Side-chain changes in a minibinder against a PaaI family thioesterase

The target is a bacterial PaaI family thioesterase: MVEDRLKRLWEFGPMFVEGTPHGAMLGIKFVAIDIDRATLSLPYDKKLVGNKETGVLHGGVLTTLLDQACGLAAIASFKEMMAVATLDLRIDYMRAAEPGKTIIAEAHAYKTTKHIAFVRGIAHEGDVNDPVATSQASFMTTAMGRKSPKKGDRQKAIQELPKPASNPEGQKA

The starting binder is: SDAEDRRAVARILEAARPAINRVYDLDSDDPEAQRLLDELMSLAFDLFLIFKRNLGTPHRDYYYYQFSRALNAVMRAMAYHQ

Co-folded model of the target and the binder:
């Protein structure tokens, strides 16, 4: 049912955003999700500054925020929760984000085929009619082209699961 | 504490390993397969919460490694049944 799917999107949505190295390191926050739609925020943080004299954020910050928001909206647009990969992301920058303000990204998957979602995004500082940037993107499901289970799938999954931490590698970045 | 979080990680992975193994023995239309996949997603989410509360500690990368690898394993199991 749609209600059950929406509950799962709300439950696990934060994991797909805040559980990535980029999302976690930038401080991107999950705000809201609905069918075909996602809202993320980026609180201002001085560590993200690209120009110390102005306090203006590094240019790649908006790119990451919009890619994450549009990707989550794409996930929310498929009938089953599944991983997606960015096919294309184009961003139009209207202005620099004001230092000290939280940036809000709102994304809408306006067309979803069996394997591809087409998504629009808007980054703004509280007024959707005064965007900092807008985006146009497409995403595909990672299940594309998969027809049946393959031999060795179990072994690959078991090998990916971490073993008990006797290896000092677990402390490294 | 880090010691408590490491013990929690160990318990989660101990639960996850047999569940991942078991889910590959089931047909995709078996309701137990979906139940195990739901359980596995919840275990991955528990690792995410541990990673998140450790973001400001020297142990961040250890917990990211545990979480990200476990999530990859769970997503692979889900794809097997899609």
């Amino acid at each position: 049912m749609v209600e059950d799917r929406l509950k799962r999107l709300w439950e696990f949505g934060p994991m797909f955003v805040e559980g990535t190295p980029h999302g976690a390191m930038l401080g991107i926050k999950f705000v809201a999700i609905d069918i075909d739609r996602a809202t993320l925020s980026l609180p201002y943080d001085k560590k993200l500054v690209g120009n110390k004299e102005t306090g203006v954020l590094h240019g790649g910050v908006l790119t990451t925020l919009l890619d994450q928001a549009c990707g989550l909206a794409a996930i929310a647009s498929f009938k089953e929760m599944m991983a997606v990969a960015t096919l294309d992301l184009r961003i139009d920058y209207m202005r620099a984000a004001e230092p000290g303000k939280t940036i809000i990204a709102e994304a809408h998957a306006y067309k979803t085929t069996k394997h591809i979602a087409f998504v629009r995004g808007i980054a703004h500082e509280g007024d959707v009619n005064d965007p900092v940037a807008t985006s146009q993107a497409s995403f595909m499901t990672t299940a594309m082209g998969r027809k049946s289970p393959k031999k060795g799938d179990r072994q690959k999954a078991i090998q990916e699961l971490p073993k008990p931490a006797s290896n000092p590698e677990g402390q490294k970045a | 504490s880090d010691a408590e979080d490491r013990r929690a990680v160990a318990r989660i992975l101990e639960a996850a390993r047999p569940a991942i193994n078991r889910v590959y023995d089931l047909d995709s239309d078996d309701p137990e397969a979906q139940r195990l996949l739901d359980e596995l997603m919840s275990l991955a989410f528990d690792l995410f919460l541990i990673f998140k509360r450790n973001l400001g500690t020297p142990h961040r990368d250890y917990y990211y490694y545990q979480f990200s690898r476990a999530l990859n394993a769970v997503m692979r199991a889900m794809a097997y049944h899609q």

All structures and shifts in binding described here are computed, and none has been confirmed by measurement.

The first trial makes L13I+M41D in the starting binder, the initial parent sequence. L13, on helix 1, rests against target P162, and M41, on helix 2, against target F12 and M15. The pair likely disfavors complex formation strongly. No reliable bound structure emerges, but burying a carboxylate among nonpolar groups is a plausible cost.

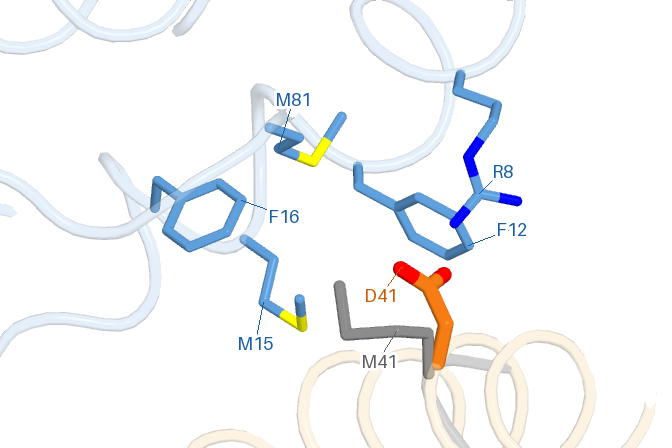
M41D, overlaid on the parent's pose near target F12 and M15, with the old side chain gray, the new one orange and target residues blue. Dashes in these pictures mark polar contacts in a single prediction; only those that persist from model to model count as bonds in the text.

The second trial makes F67Y+A70F on helix 3. F67 lies against target M15 and G19, while A70 grazes target L161 and P162. Predicted affinity is reduced. The variant cannot be placed with confidence; both changes add bulk, perhaps where there is little room.

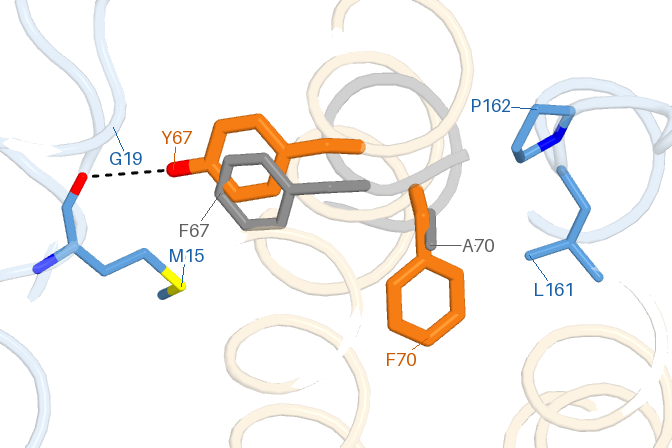
F67Y+A70F with target M15, G19, L161 and P162.

The third trial is F48W+F51N+F67E. On helix 2, F48 covers target P14, M15, E18 and G19, and F51 meets target A24; binder F67 shares the M15 and G19 surface. The binder is expected to hold the target less firmly. Its position is uncertain, though polar replacements for two rings may suit this largely nonpolar patch poorly.

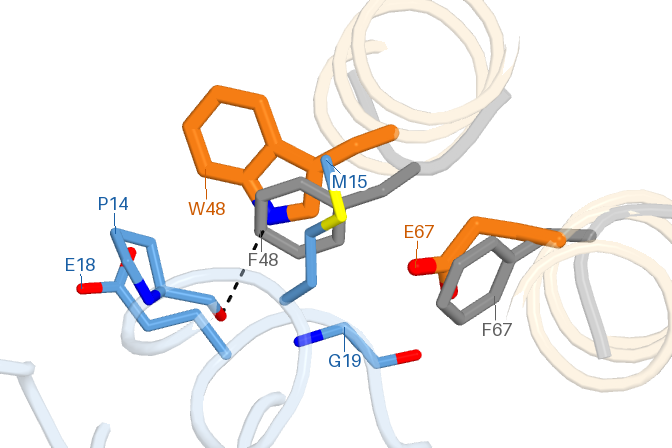
F48W+F67E with target P14, M15, E18 and G19.

The fourth trial, Y24R+M41L+F67W, alters Y24 on helix 1, which lies along target D153, R154 and A157, together with two binder residues that touch target M15. The combination likely disfavors complex formation. Without a dependable model of the complex, the cause stays open.

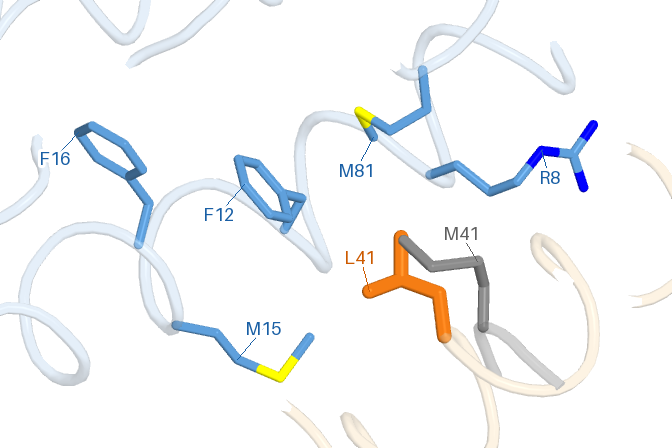
M41L with target R8, F12, M15, F16 and M81.

The fifth trial, F48V+Y64M+F67N, replaces both rings that meet target G19, as well as Y64 on helix 3, which touches target P21. Predicted affinity is greatly reduced. No trustworthy pose results, and removing three neighboring aromatic groups probably leaves too little surface to cover this part of the target.

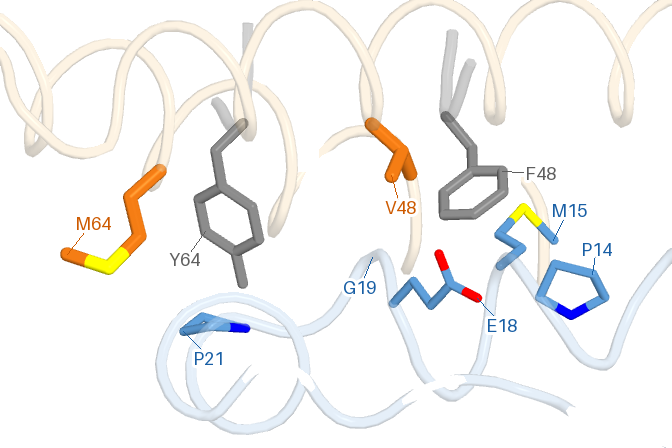
F48V+Y64M with target P14, M15, E18, G19 and P21.

The sixth trial is D38K+Y80F. D38, on helix 2, forms a salt bridge with target R8, and Y80, on helix 3, sits against target P149 and D153. The binder is predicted to hold the target about as firmly, and the parent sequence stays. K38 finds no lasting partner, while F80 keeps the tyrosine's contacts. Neither the salt bridge nor the hydroxyl appears essential.

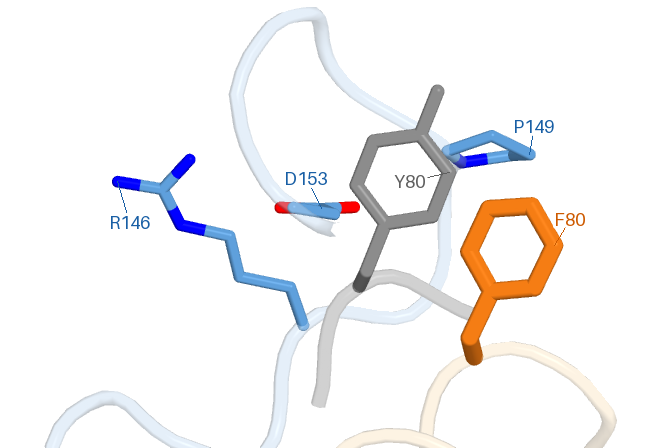
Y80F with target R146, P149 and D153.

The seventh trial is R17V+Y62H. R17, on helix 1, leans on target L161 and hydrogen bonds to the backbone of target P162; Y62 has no steady partner. The pair likely leaves complex formation unaffected and is not kept. Both new side chains only brush the target, and binder N21 loses its hydrogen bonds to target R154. These polar links may contribute little because water competes for them.

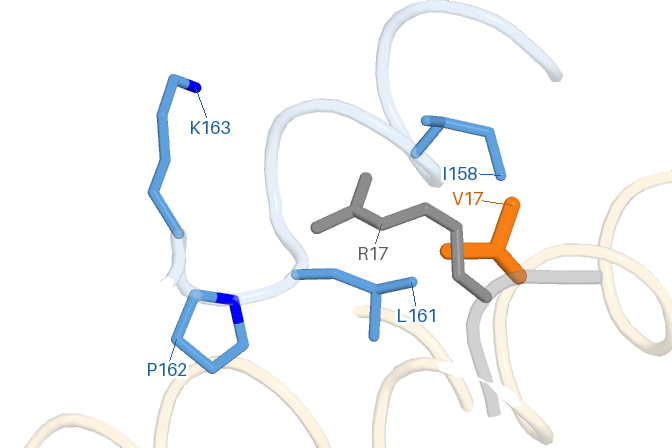
R17V with target I158, L161, P162 and K163.

The eighth trial, Y64R+A70W, changes the tyrosine against target P21 and the alanine that skims target L161 and P162. Computed affinity is reduced. The binding geometry is unresolved, but a large ring at position 70 again accompanies a loss, which suggests limited space there.

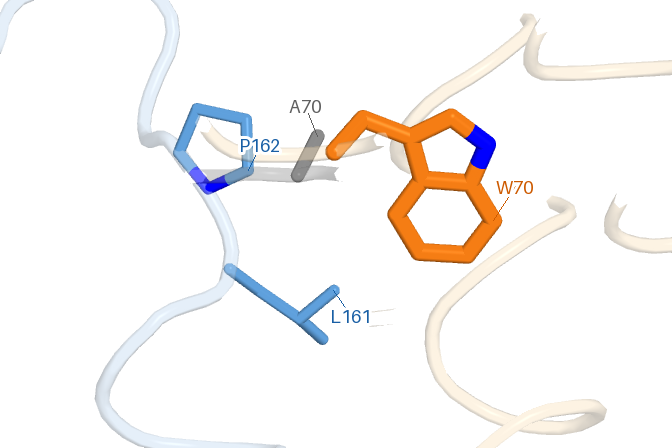
A70W with target L161 and P162.

The ninth trial, Y24F+F45Y+L71F, involves all three helices. Y24 contacts target D153, R154 and A157, F45 contacts target F12 and M15, and L71 contacts target M15. The combination likely favors complex formation strongly, and it becomes the parent sequence. F24 keeps the same neighbors, Y45 lies on target P14 and M15, and F71 reaches target F12 as well as M15. Binder Q34 also gains a hydrogen bond to target R8. Fuller enclosure of target M15 may explain the gain, although no single change is isolated.

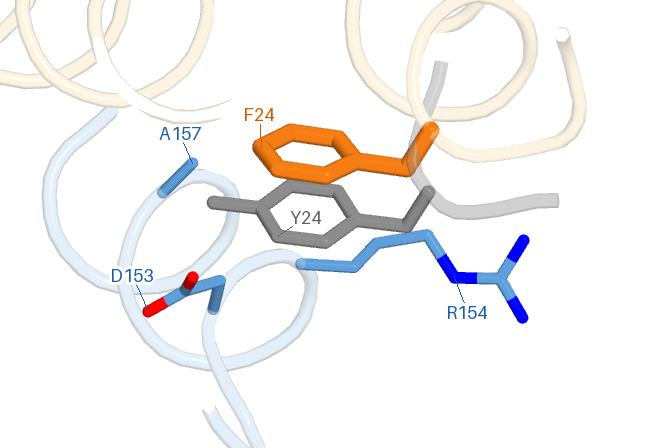
Y24F with target D153, R154 and A157.

The tenth trial is F48M+M75V+Y80F. F48 spans target P14, M15, E18 and G19, M75 on helix 3 touches target F12, and Y80 meets target P149 and D153. The modelled binder holds the target far less firmly. M48 retains only target M15 and G19, V75 hardly reaches the target, and F80 keeps its contacts. Since Y80F was tolerated earlier, thinner packing at position 48, position 75 or both is the likelier cause.

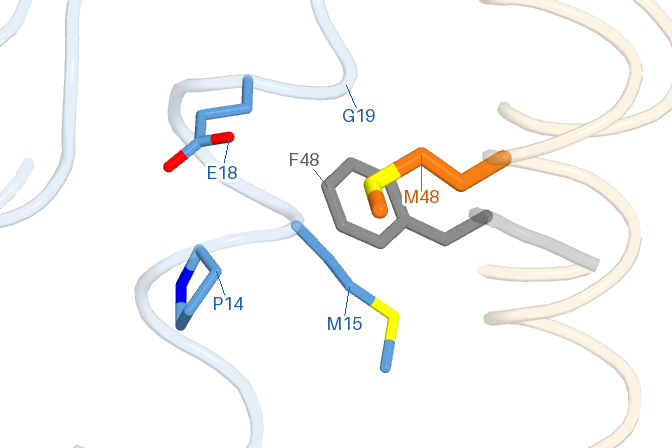
F48M with target P14, M15, E18 and G19.

The eleventh trial makes F51Y+L55E on helix 2. In the parent sequence, F51 lies against target G19, P21 and A24, and L55 against target A24. The pair likely gives complex formation a large boost, and both changes are carried forward. Y51 only grazes target E18 and A24, and E55 has no stable contact. The binder shifts, however, so that M41 reaches target F16, Y45 meets target F12, and Y64 hydrogen bonds to the backbone of target G19. A more polar edge may let the central residues settle into a better fit.

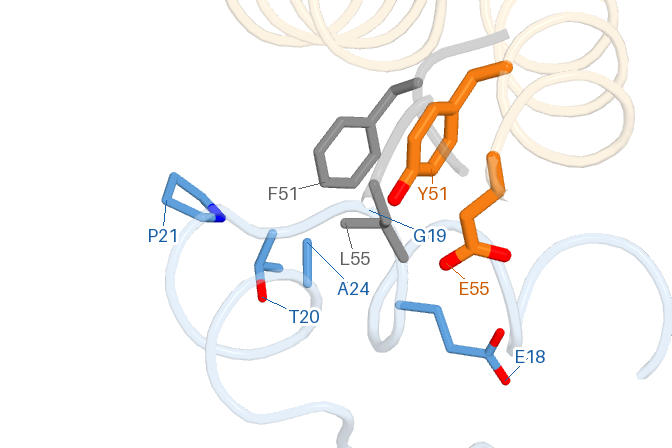
F51Y+L55E with target E18, G19, T20, P21 and A24.

The twelfth trial is N21E+M41I. N21 hydrogen bonds to target R154 through both backbone and side chain, and M41 touches target F12, M15 and F16. Predicted affinity is essentially unchanged, so the parent sequence stands. E21 keeps the backbone bond and meets target I158, while I41 lies against target R8 and M81. New hydrogen bonds from binder S42 to target R8 and E11 may offset the lost packing.

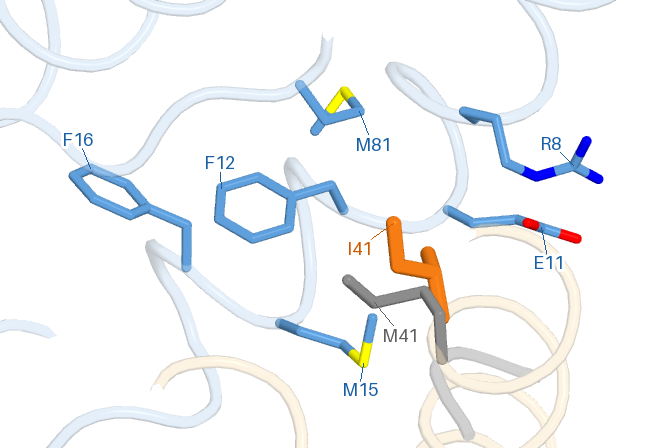
M41I with target R8, E11, F12, M15, F16 and M81.

The thirteenth trial is D2P+Y45F+F48E. D2 makes no regular contact, Y45 lies on target E11, F12 and M15, and F48 covers target P14, M15, E18 and G19. The binder is expected to grip the target much less firmly. No confident placement is found, but E48 is a reasonable suspect, since it trades a broad ring for a negative charge near target E18.

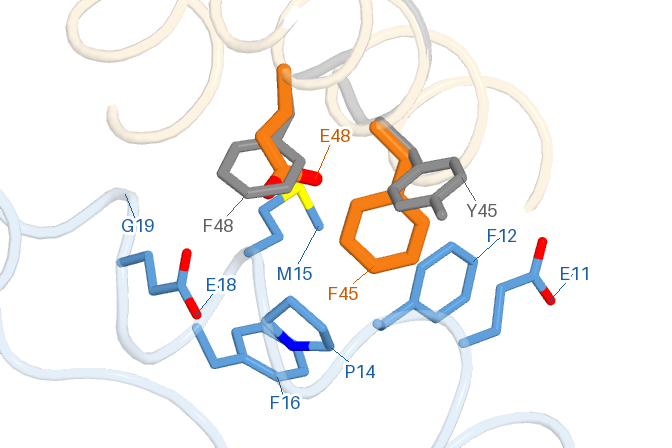
Y45F+F48E, overlaid on the parent's pose near target F12, P14, M15 and E18.

The fourteenth trial, A16M+F24Y+Y45F, enlarges an alanine that skims target L161 and restores two starting residues. F24 lies along target D153, R154 and A157, and Y45 along target E11, F12 and M15. The set likely makes little difference to complex formation and is not retained. All three positions keep their neighbors. This points indirectly to F71, still present, as the main source of the ninth trial's gain.

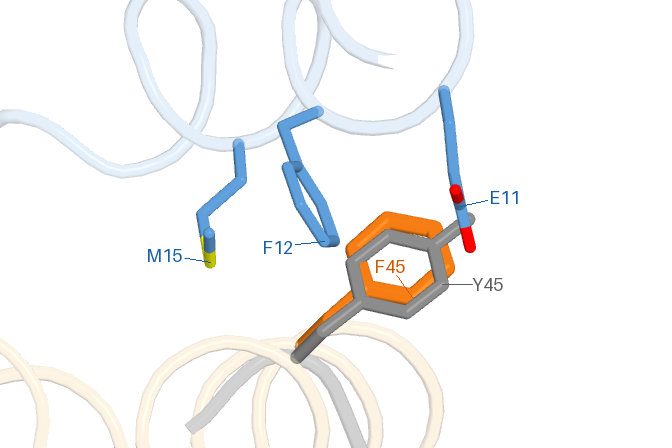
Y45F with target E11, F12 and M15.

The fifteenth trial, Y45F+N72L, removes the same hydroxyl beside target E11, F12 and M15 and replaces a helix 3 asparagine that just reaches target E160. Computed affinity is about the same, and the parent sequence remains. F45 preserves the contacts and L72 settles against target E160. The ring at position 45 seems sufficient without its hydroxyl.

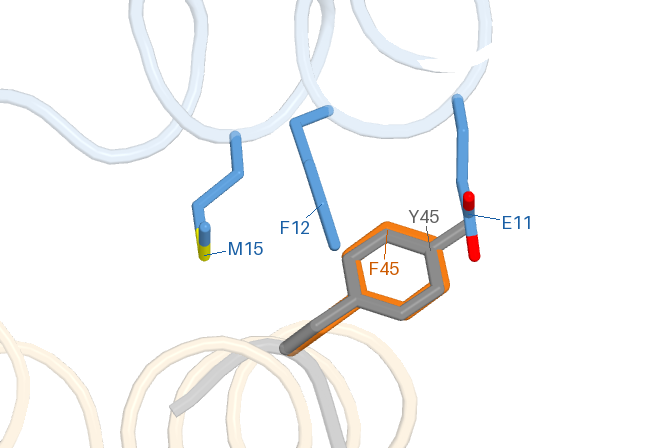
Y45F beside target E11, F12 and M15.

The sixteenth trial is A3E+F48W+Y64F. A3 has no steady partner, F48 covers its patch around target M15, and Y64 hydrogen bonds to the backbone of target G19 and T20 while touching target A24. The binder is predicted to hold the target less firmly. E3 gains a salt bridge to target K172 and W48 keeps the phenylalanine's neighbors. F64 rests on target G19, P21 and A24 but cannot make the hydrogen bonds. Their loss may be responsible, as may the bulk of W48.

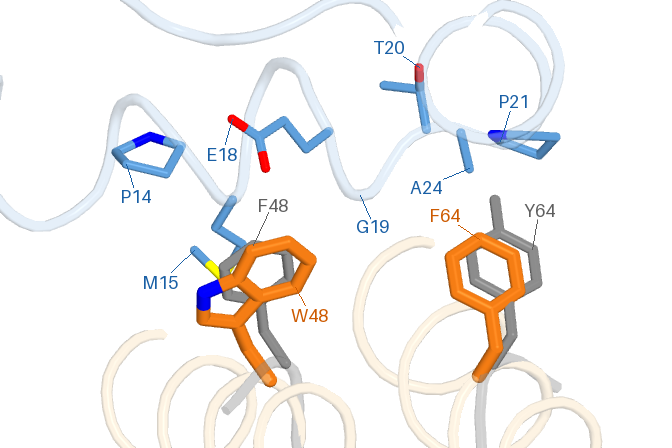
F48W+Y64F with target P14, M15, E18, G19, T20, P21 and A24.

The seventeenth trial is L13F+F48I+Y80V. L13 meets target P162, F48 spans target P14, M15, E18 and G19, and Y80 meets target P149 and D153. The combination likely disfavors complex formation strongly. There is no reliable structure to inspect, but short, branched side chains probably cannot cover what the two rings did.

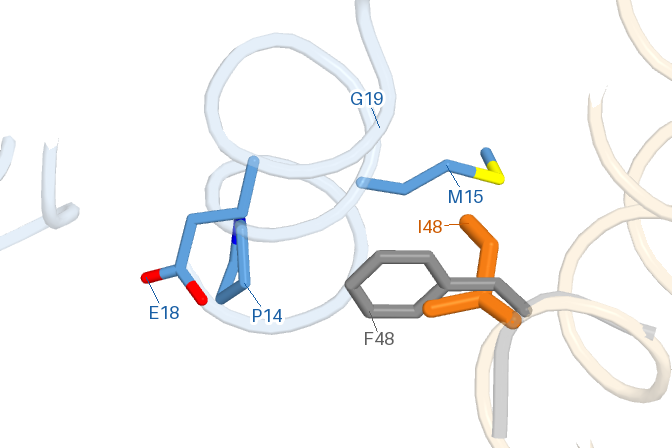
F48I, overlaid on the parent's pose near target P14, M15, E18 and G19.

The eighteenth trial makes Y65F+F67V on helix 3. Y65 lightly touches target P162, and F67 lies on target M15 and G19. Predicted affinity falls sharply. F65 sits more closely on target P162, but V67 loses target M15 and scarcely reaches G19, and binder Y64 loses its hydrogen bond to that glycine. The gap left by the ring at position 67 is the more probable cause.

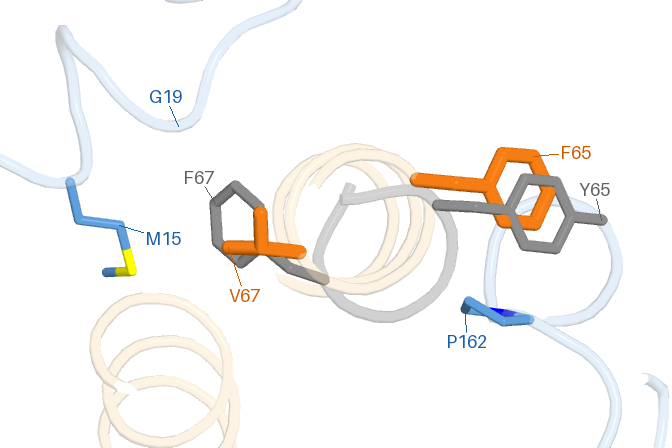
Y65F+F67V with target M15, G19 and P162.

The best design overall comes from the eleventh trial and carries Y24F+F45Y+F51Y+L55E+L71F. It is predicted to bind far better than the starting binder, and its interface is modelled with confidence.

Its sequence is: SDAEDRRAVARILEAARPAINRVFDLDSDDPEAQRLLDELMSLAYDLFLIYKRNEGTPHRDYYYYQFSRAFNAVMRAMAYHQ

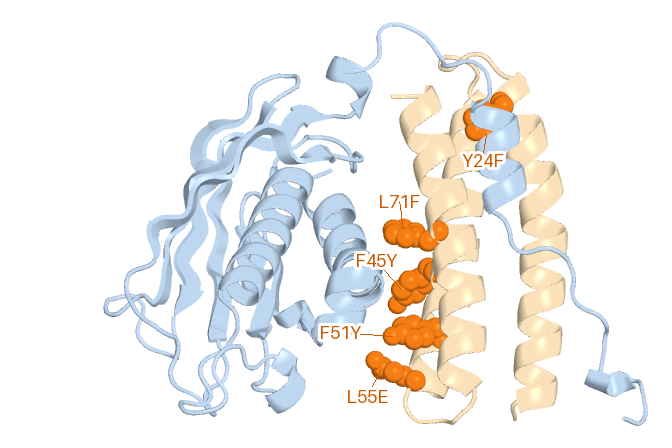
The whole final complex, with the target pale blue, the binder pale orange and the side chains that differ from the start as orange spheres.

The predictions favor a binder that surrounds target M15 and its neighbors from F12 to G19 with aromatic rings. Phenylalanine is preferred at binder positions 48 and 67, where every replacement, larger, smaller or more polar, accompanies a predicted loss, though always alongside other changes. F71, either tyrosine or phenylalanine at 45, and M41 and M75 complete this cluster. At its edge, the models favor Y64, whose hydroxyl can reach the target backbone, and the more polar pair Y51 and E55.

A second surface, target P149 to P162, is met by binder L13, I20, A73 and rings at 24 and 80, with salt bridges from D25 to target R154 and from R76 to target E160. The hydroxyls at 24, 45 and 80 appear optional, and the polar side chains at 17, 21, 38 and 72 tolerate the replacements tried. The predictions argue against acidic residues at 41, 48 or 67, bulky rings at 70, and small branched side chains in place of the central phenylalanines.